Designing a minibinder for a bacterial GIY-YIG domain-containing protein

Target sequence: MNKGLYILKIRLKEGQEIAVGALGSAYFPSGLYVYVGSAQKGLKARIKRHLARHKRLFWHIDYLLEKAEVIGIESLAGSKEKECVLSQKFCHSGGKVVMKGFGASDCSCPTHLYYLGHPSSE

Starting binder: QVEVDYENLHVIVDIKEEDGAPRINIELENKGSEKPSIKMIKKLLKYVEKELKAQGFSDEIIEDVKDMIYLFFSQ

Predicted structure:
């Protein structure tokens, strides 16, 4: 497992304002989120870093994971070009954008992080 | 799909083939309030490994799954 795509399933227990580096701040409602990423090399190391409790804040996702917890991990084959395609599937499945440009600086998607609501809502 | 409950640790592993490559989904929960001991995690991993071997998955896939589970519960 050296390169490919991944999806982090994330739960935020309490809605709150979160400052995300240079993107600024936004209100993040409580509930379930999905984050889509890719790695060309070191996919397992990338996932390990996301799971680590203590790390330097560098990527947008690092700021969210200070407040939220990962509850699921999915990995699959695909090139970096397929990252946006995978992300767009969540948009088309009713995922909501909380912060435009989150993890998506080089694709046409508005974001790579989608809010899915509470488990009881769907 | 493999589902393992051990103590307060719950893991679901679903592995499918997609375009000739594995698509691996892992869902993880610690139902307890405390971080599990390394001994508990290793026992969980042995149960997960047993189930995945019984379903015919390669050692490489099984080790990748075990590494992710270990990292999750050891944090």
């Amino acid at each position: 497992m050296n390169k490919g795509l991944y999806i982090l399933k994330i739960r935020l227990k309490e809605g709150q304002e979160i400052a995300v580096g240079a993107l600024g701040s936004a209100y993040f409602p409580s509930g379930l989120y999905v984050y889509v990423g890719s790695a060309q090399k070191g996919l397992k190391a990338r996932i390990k870093r996301h799971l680590a409790r203590h790390k330097r804040l560098f990527w947008h996702i690092d700021y969210l994971l200070e407040k939220a917890e990962v509850i699921g991990i999915e990995s699959l084959a695909g090139s970096k070009e397929k990252e946006c395609v995978l992300s767009q599937k969540f948009c088309h499945s009713g995922g909501k954008v909380v912060m435009k440009g989150f993890g998506a600086s080089d694709c046409s998607c508005p974001t790579h992080l989608y809010y899915l609501g509470h488990p009881s809502s769907e | 799909q493999v589902e393992v409950d051990y103590e307060n640790l719950h893991v679901i592993v679903d592995i499918k083939e997609e375009d000739g490559a594995p698509r691996i989904n892992i869902e993880l929960e610690n139902k307890g309030s405390e971080k599990p001991s390394i001994k508990m995690i290793k026992k969980l991993l042995k149960y997960v490994e047993k189930e995945l071997k019984a379903q015919g998955f390669s050692d490489e896939i099984i080790e990748d799954v075990k590494d992710m589970i270990y990292l999750f519960f050891s944090q």

All structures and changes in binding described here are computed predictions, not measurements.

1. The starting binder is the first incumbent, the design on which a candidate is built and against which it is judged. Its R23, on the third strand, lies against target E74 and L76 and forms a salt bridge with E74. What does the mutation R23D do? Prediction: The candidate is far less likely to bind, by the model, and is set aside. No reliable bound arrangement emerges, so there are no new contacts to read. A plausible cause is that a short, negative side chain replaces a long, positive one beside the negative E74.

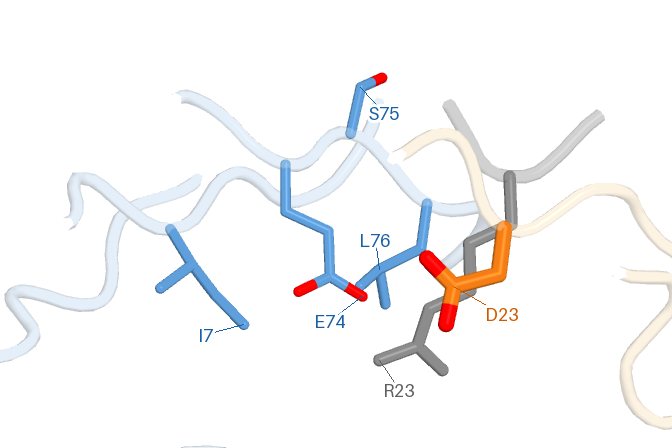
R23D near target I7, E74, S75 and L76, with the old side chain in gray, the new one in orange and target residues in blue. Here and below, any dashes link polar atoms that lie close in one sampled model; some don't hold up in repeat predictions, and the text doesn't count them.

2. Binder R23 offers both a charge to target E74 and a long side chain to L76. How does the aromatic replacement R23W compare? Prediction: It is predicted to bind worse, and R23 stays. Tryptophan touches E74 and donates a hydrogen bond to it, but the salt bridge and the L76 contact are gone, and binder N25 no longer rests against E74. In this setting, a neutral hydrogen bond seems not to cover those losses.

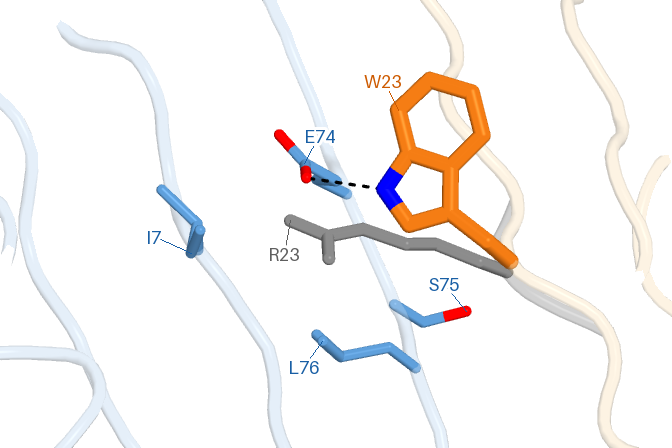
R23W with target I7, E74, S75 and L76.

3. Binder I24, on the same strand, pairs with target S75 through a backbone-to-backbone hydrogen bond. What follows from I24L? Prediction: Expected affinity is essentially unchanged, and the incumbent keeps I24. Leucine makes the same hydrogen bond. The contact belongs to the main chain, which probably explains why a similar hydrophobic side chain serves equally well.

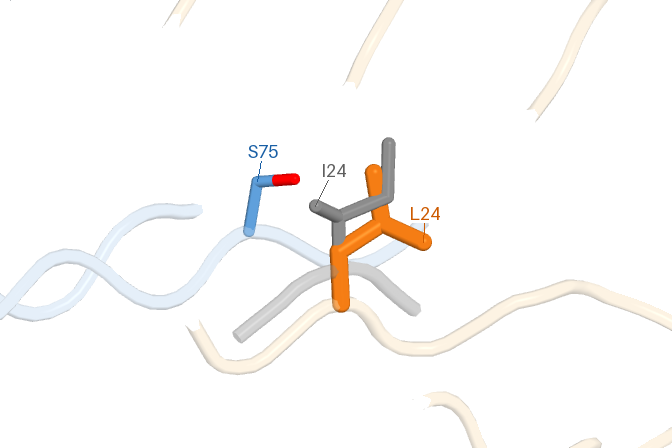
I24L beside target S75.

4. Further along the strand, binder L28 hydrogen-bonds backbone to backbone with target I71 and sets its side chain against target I73. What is the effect of L28E? Prediction: The predicted effect is negative, and L28 is retained. Glutamate keeps the backbone bond but loses the I73 contact. Elsewhere, binder L71 gains contact with target L51, and binder F72 with target V70 and I71. These gains apparently cannot offset putting a charge where two hydrophobic side chains meet.

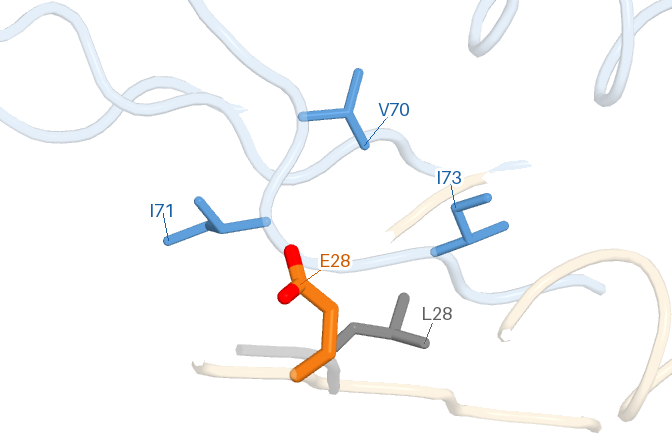
L28E with target V70, I71 and I73.

5. Binder Q75, the C-terminal residue, sits in a loop and touches target A52. How does Q75Y fare? Prediction: The mutation is expected to reduce affinity and is dropped. Tyrosine reaches target K48, L51 and A52 and hydrogen-bonds to K48. The contacts do not explain the outcome, and they show that a wider footprint need not mean better predicted binding.

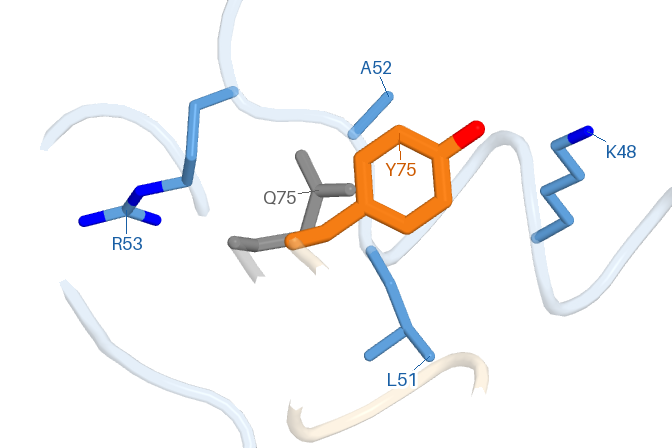
Q75Y among target K48, L51, A52 and R53.

6. On the binder's second helix, D67 lies against target K44 and forms a salt bridge with it. What happens with D67A? Prediction: By the model, this candidate is less likely to bind, so D67 remains. Alanine loses K44 and only grazes target K48, while binder D64 stops resting against target M1. The likely cost is the removal of a negative charge facing a lysine-bearing target helix.

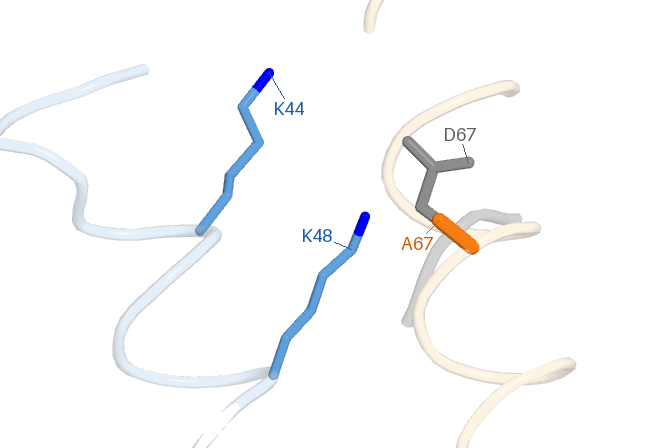
D67A with target K44 and K48.

7. Binder A21, on the third strand, makes only glancing contact with target A77. What does A21G bring? Prediction: The candidate is predicted to bind about as well as the incumbent, which stays in place. Glycine brushes A77 just as alanine does. The lost methyl group presumably contributes little at this margin of the interface.

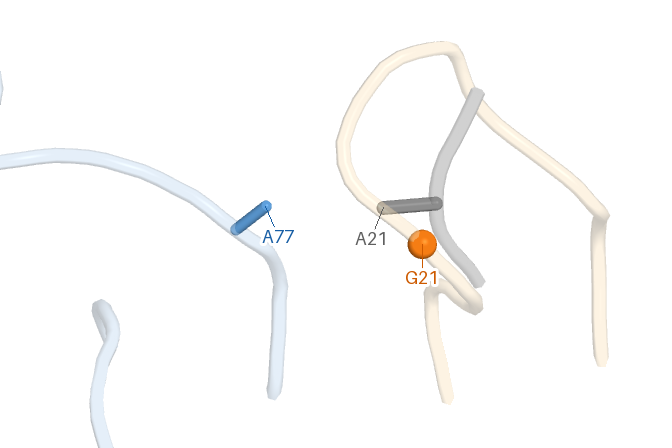
A21G near target A77.

8. Binder I26 sits within the paired stretch of the third strand, its backbone hydrogen-bonded to that of target I73. What follows from I26L? Prediction: The candidate is predicted to bind better and becomes the incumbent, carrying L26 forward. Leucine keeps the backbone bond. The differences appear elsewhere: binder F72 now rests against target V70, and binder E27 loses its salt bridge with target K9. Moving the side chain's branch point may let the binder's strand and helix settle differently, although the contacts at position 26 itself offer no explanation.

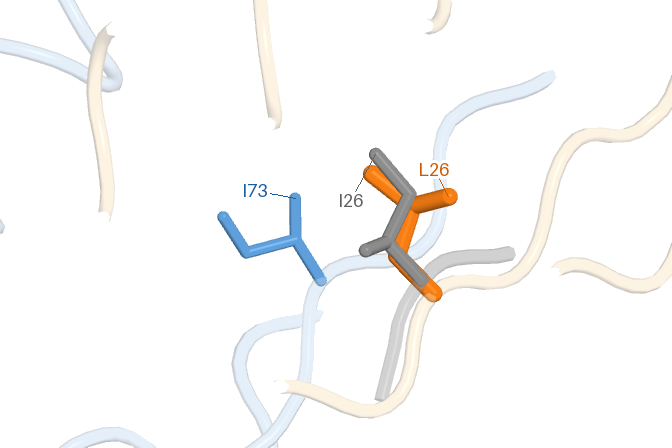
I26L beside target I73.

9. Binder N25, also on this strand, hydrogen-bonds to target K9 and lies against target E74. How does N25K compare? Prediction: There is no appreciable change in predicted binding, and N25 is kept. Lysine still touches E74 but gives up the hydrogen bond to K9. That bond may be dispensable, or a positive charge near E74 may compensate for it, though no salt bridge appears.

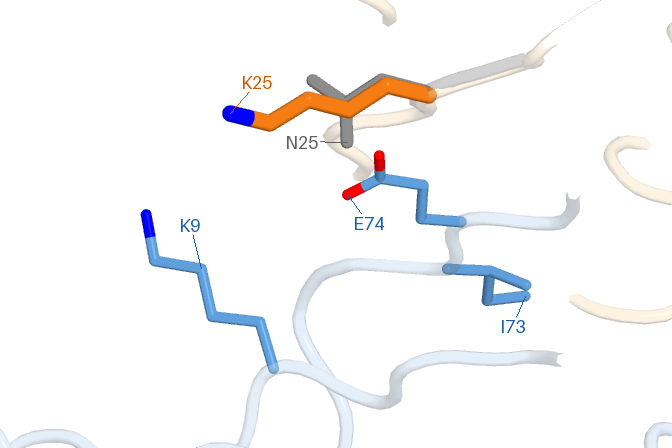
N25K with target K9, I73 and E74.

10. The incumbent's N25 is a small polar residue in contact with target K9 and E74. What is the effect of the larger N25Y? Prediction: This mutation is expected to reduce affinity sharply and is discarded. Tyrosine preserves both the K9 hydrogen bond and the E74 contact, but binder L28 loses its hold on target I73. Since flexible lysine is tolerated here, the rigid ring may be disturbing the fit further along the strand.

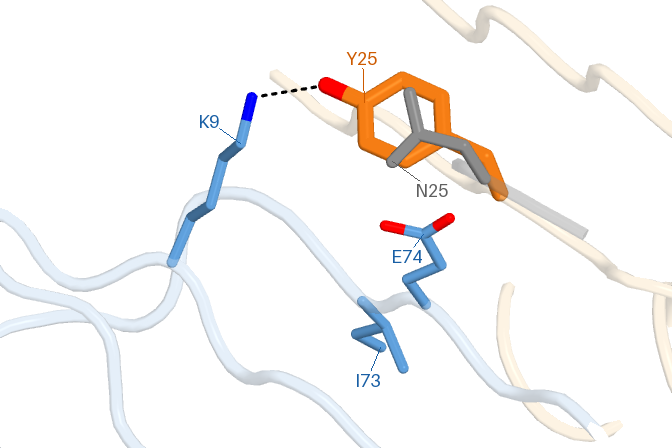
N25Y with target K9, I73 and E74.

11. Binder D64, on the second helix, touches target M1 and forms a salt bridge with target K44. How does D64I fare? Prediction: It is predicted to bind worse, leaving the incumbent as it is. Isoleucine still touches M1, and binder M68 gains contact with target I73, but the salt bridge disappears. Together with D67A, this suggests that K44 is best met by both aspartates.

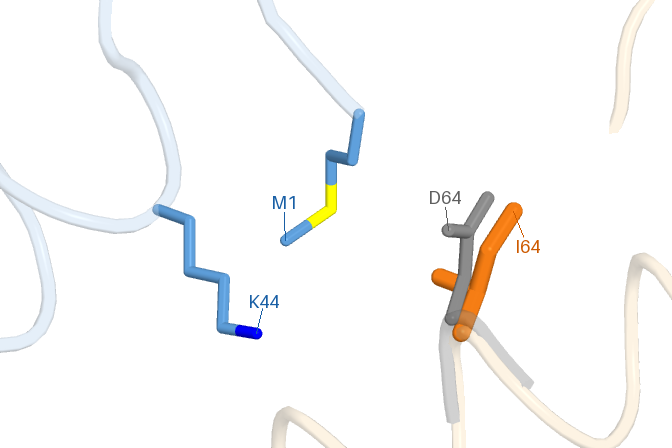
D64I with target M1 and K44.

12. Binder D19 lies in a loop and has no persistent contact with the target. What happens when D19N removes its charge? Prediction: The predicted effect is neutral, and the mutation is not adopted. Asparagine likewise finds no lasting partner. This position is probably too far from the target for its charge to matter much.

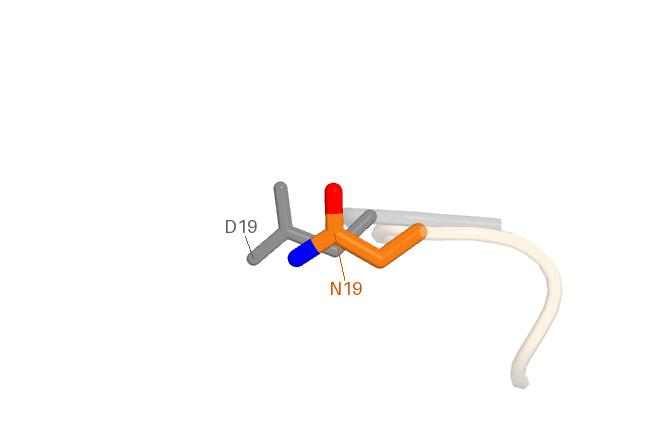
D19N, with no target residue close enough to be drawn.

13. Binder E18, on the second strand, just brushes target L76. What does E18D do? Prediction: The candidate is about as likely to bind as the incumbent, by the model, so E18 stays. Aspartate has the same faint contact with L76. Shortening the side chain while keeping its charge seems to matter little at such a peripheral site.

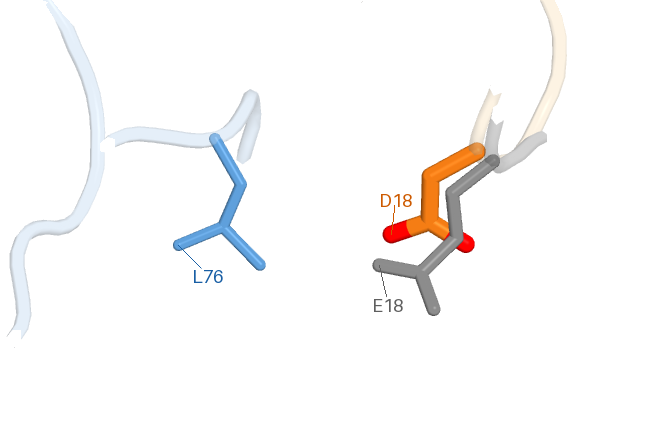
E18D near target L76.

14. In the incumbent, which now carries L26, binder R23 still forms its salt bridge with target E74 and touches E74 and L76. How does R23W behave in this background? Prediction: This time predicted binding holds roughly level, and R23 is retained. Tryptophan hydrogen-bonds to E74 and lies against L76. Binder E27 also regains its salt bridge with target K9, and binder M68 touches target S75. These contacts may make up for the lost arginine in a way that those of candidate 2 do not. The same mutation can have different predicted effects in backgrounds just one residue apart.

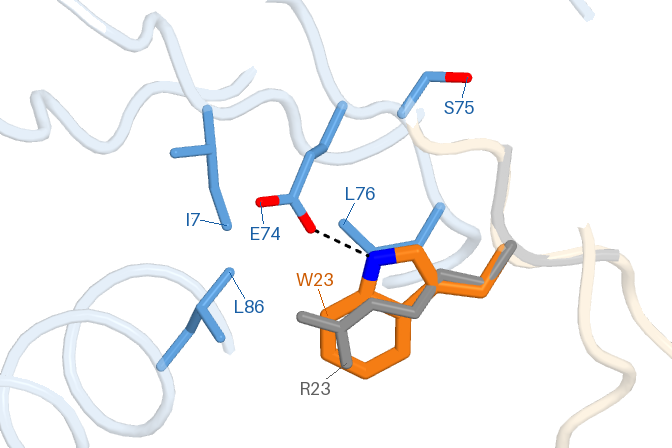
R23W in the L26 background, with target I7, E74, S75, L76 and L86.

15. Binder R23 reaches target E74 and L76 with a long side chain whose tip pairs with the E74 charge. What follows from the shorter R23T? Prediction: The predicted effect is strongly negative, and the candidate is set aside. Threonine touches both residues but makes neither a salt bridge nor a hydrogen bond with E74. Across aspartate, tryptophan and threonine, the pattern suggests that this position needs a side chain large enough to offer E74 a polar partner, and that contact alone is insufficient.

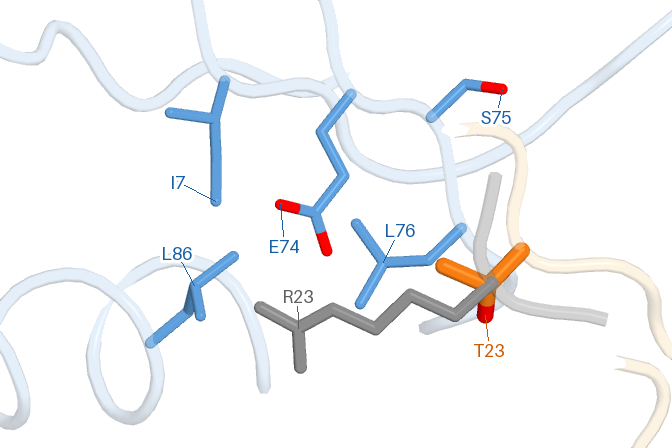
R23T with target I7, E74, S75, L76 and L86.

16. In the current incumbent, the terminal binder residue Q75 rests against target L51. How does Q75W compare? Prediction: The candidate is predicted to bind much worse, so Q75 stays. Tryptophan touches target L51 and A52, and its backbone hydrogen-bonds to target R53, while binder M68 loses contact with target M1. Both aromatic residues tried here lower predicted affinity despite added local contacts. A bulky ring may shift the neighbouring binder helix, though this is uncertain.

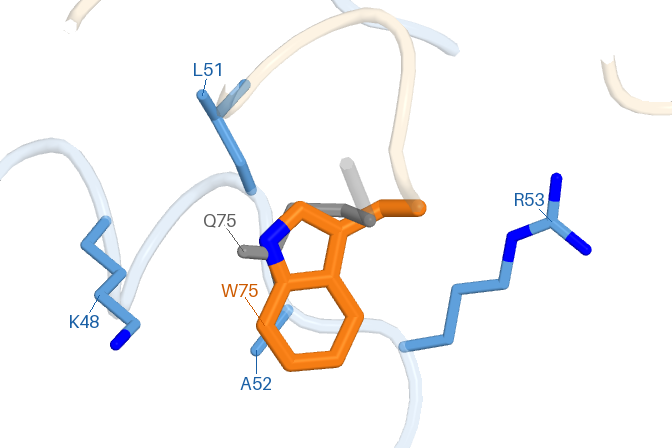
Q75W among target K48, L51, A52 and R53.

17. Binder E27, on the third strand, has no salt bridge in the incumbent and only skims target I71 and G72. What is the effect of E27Q? Prediction: Expected affinity stays about the same, and the incumbent is unchanged. Glutamine skims the same residues. Removing the charge while keeping a polar side chain of similar shape appears to gain little and cost little.

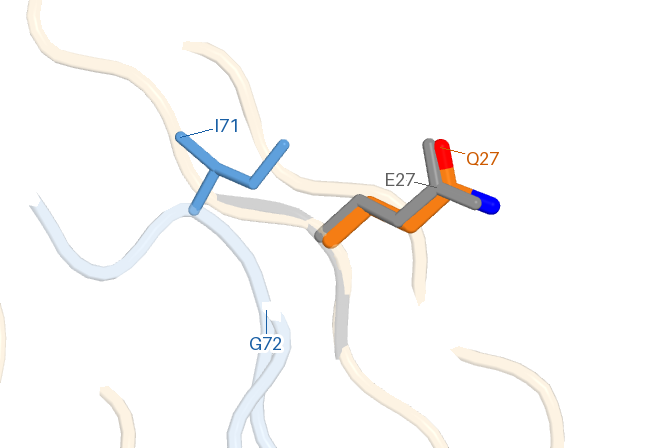
E27Q with target I71 and G72.

18. Binder E27 holds a charged group near target I71 and G72, with only light contact. How does the nonpolar E27M fare? Prediction: The mutation is expected to enhance affinity, and the candidate becomes the incumbent, with M27 joining L26. Methionine settles against the hydrophobic target I71. Because glutamine makes no predicted difference, the gain probably comes from this nonpolar contact rather than from simply removing the charge.

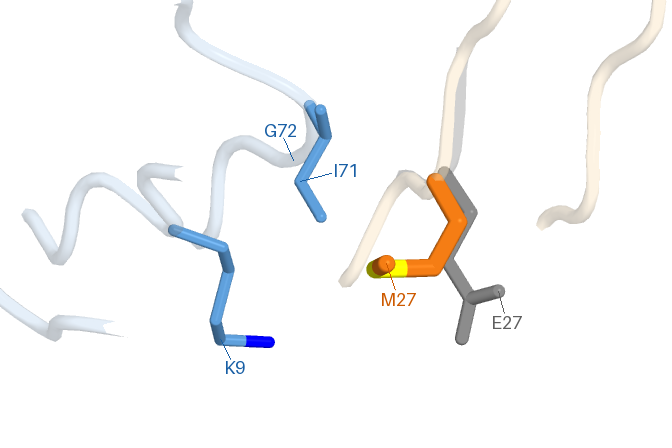
E27M with target K9, I71 and G72.

19. Binder F72, on the second helix, lies against target L51 and V70. What happens when F72Y adds a hydroxyl to its ring? Prediction: The candidate is predicted to bind about equally well, and F72 is kept. Tyrosine preserves both contacts and adds a hydrogen bond to the backbone of target V70. That bond may only repay the cost of taking the hydroxyl away from water.

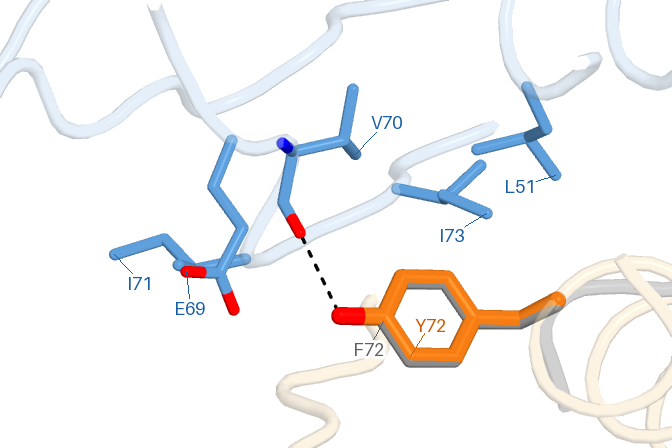
F72Y with target L51, E69, V70, I71 and I73.

The best design overall is candidate 18, which carries I26L and E27M. It is predicted to bind far better than the starting binder, and its interface is modelled with confidence.

Final binder: QVEVDYENLHVIVDIKEEDGAPRINLMLENKGSEKPSIKMIKKLLKYVEKELKAQGFSDEIIEDVKDMIYLFFSQ

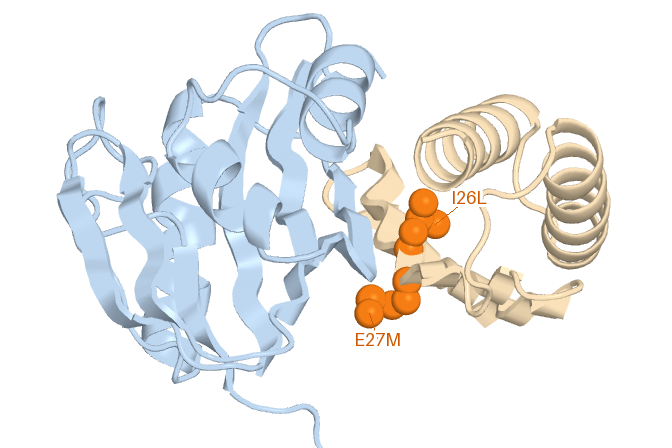
The final complex, with the target in pale blue, the binder in pale orange and the side chains that differ from the start as orange spheres.

For this target, the predictions favor a binder strand paired with the target's own, with binder positions 24, 26 and 28 making backbone hydrogen bonds to target S75, I73 and I71, respectively. Isoleucine and leucine serve alike at 24, while leucine is preferred at 26. Hydrophobic side chains suit the next positions, with M27 against target I71 and L28 against target I73. At binder position 23, arginine is the most dependable choice for pairing with target E74 and covering L76, and tryptophan matches it only in the L26 background. Position 25 accepts asparagine or lysine.

On the binder's second helix, the predictions favor acidic residues at 64 and 67, facing target K44. Phenylalanine or tyrosine at 72 covers target L51 and V70, and glutamine is preferred at the terminal position 75. Binder M68 against target M1 and binder L71 against target K44 and K48 complete the modelled interface, though neither is tested by mutation. The modest changes tried at binder positions 18, 19 and 21 make little predicted difference.

The changes to avoid in the binder, by these predictions, are a short side chain such as aspartate or threonine at 23, tyrosine at 25, glutamate at 28, nonpolar replacement of either aspartate facing target K44, and a large aromatic ring at 75.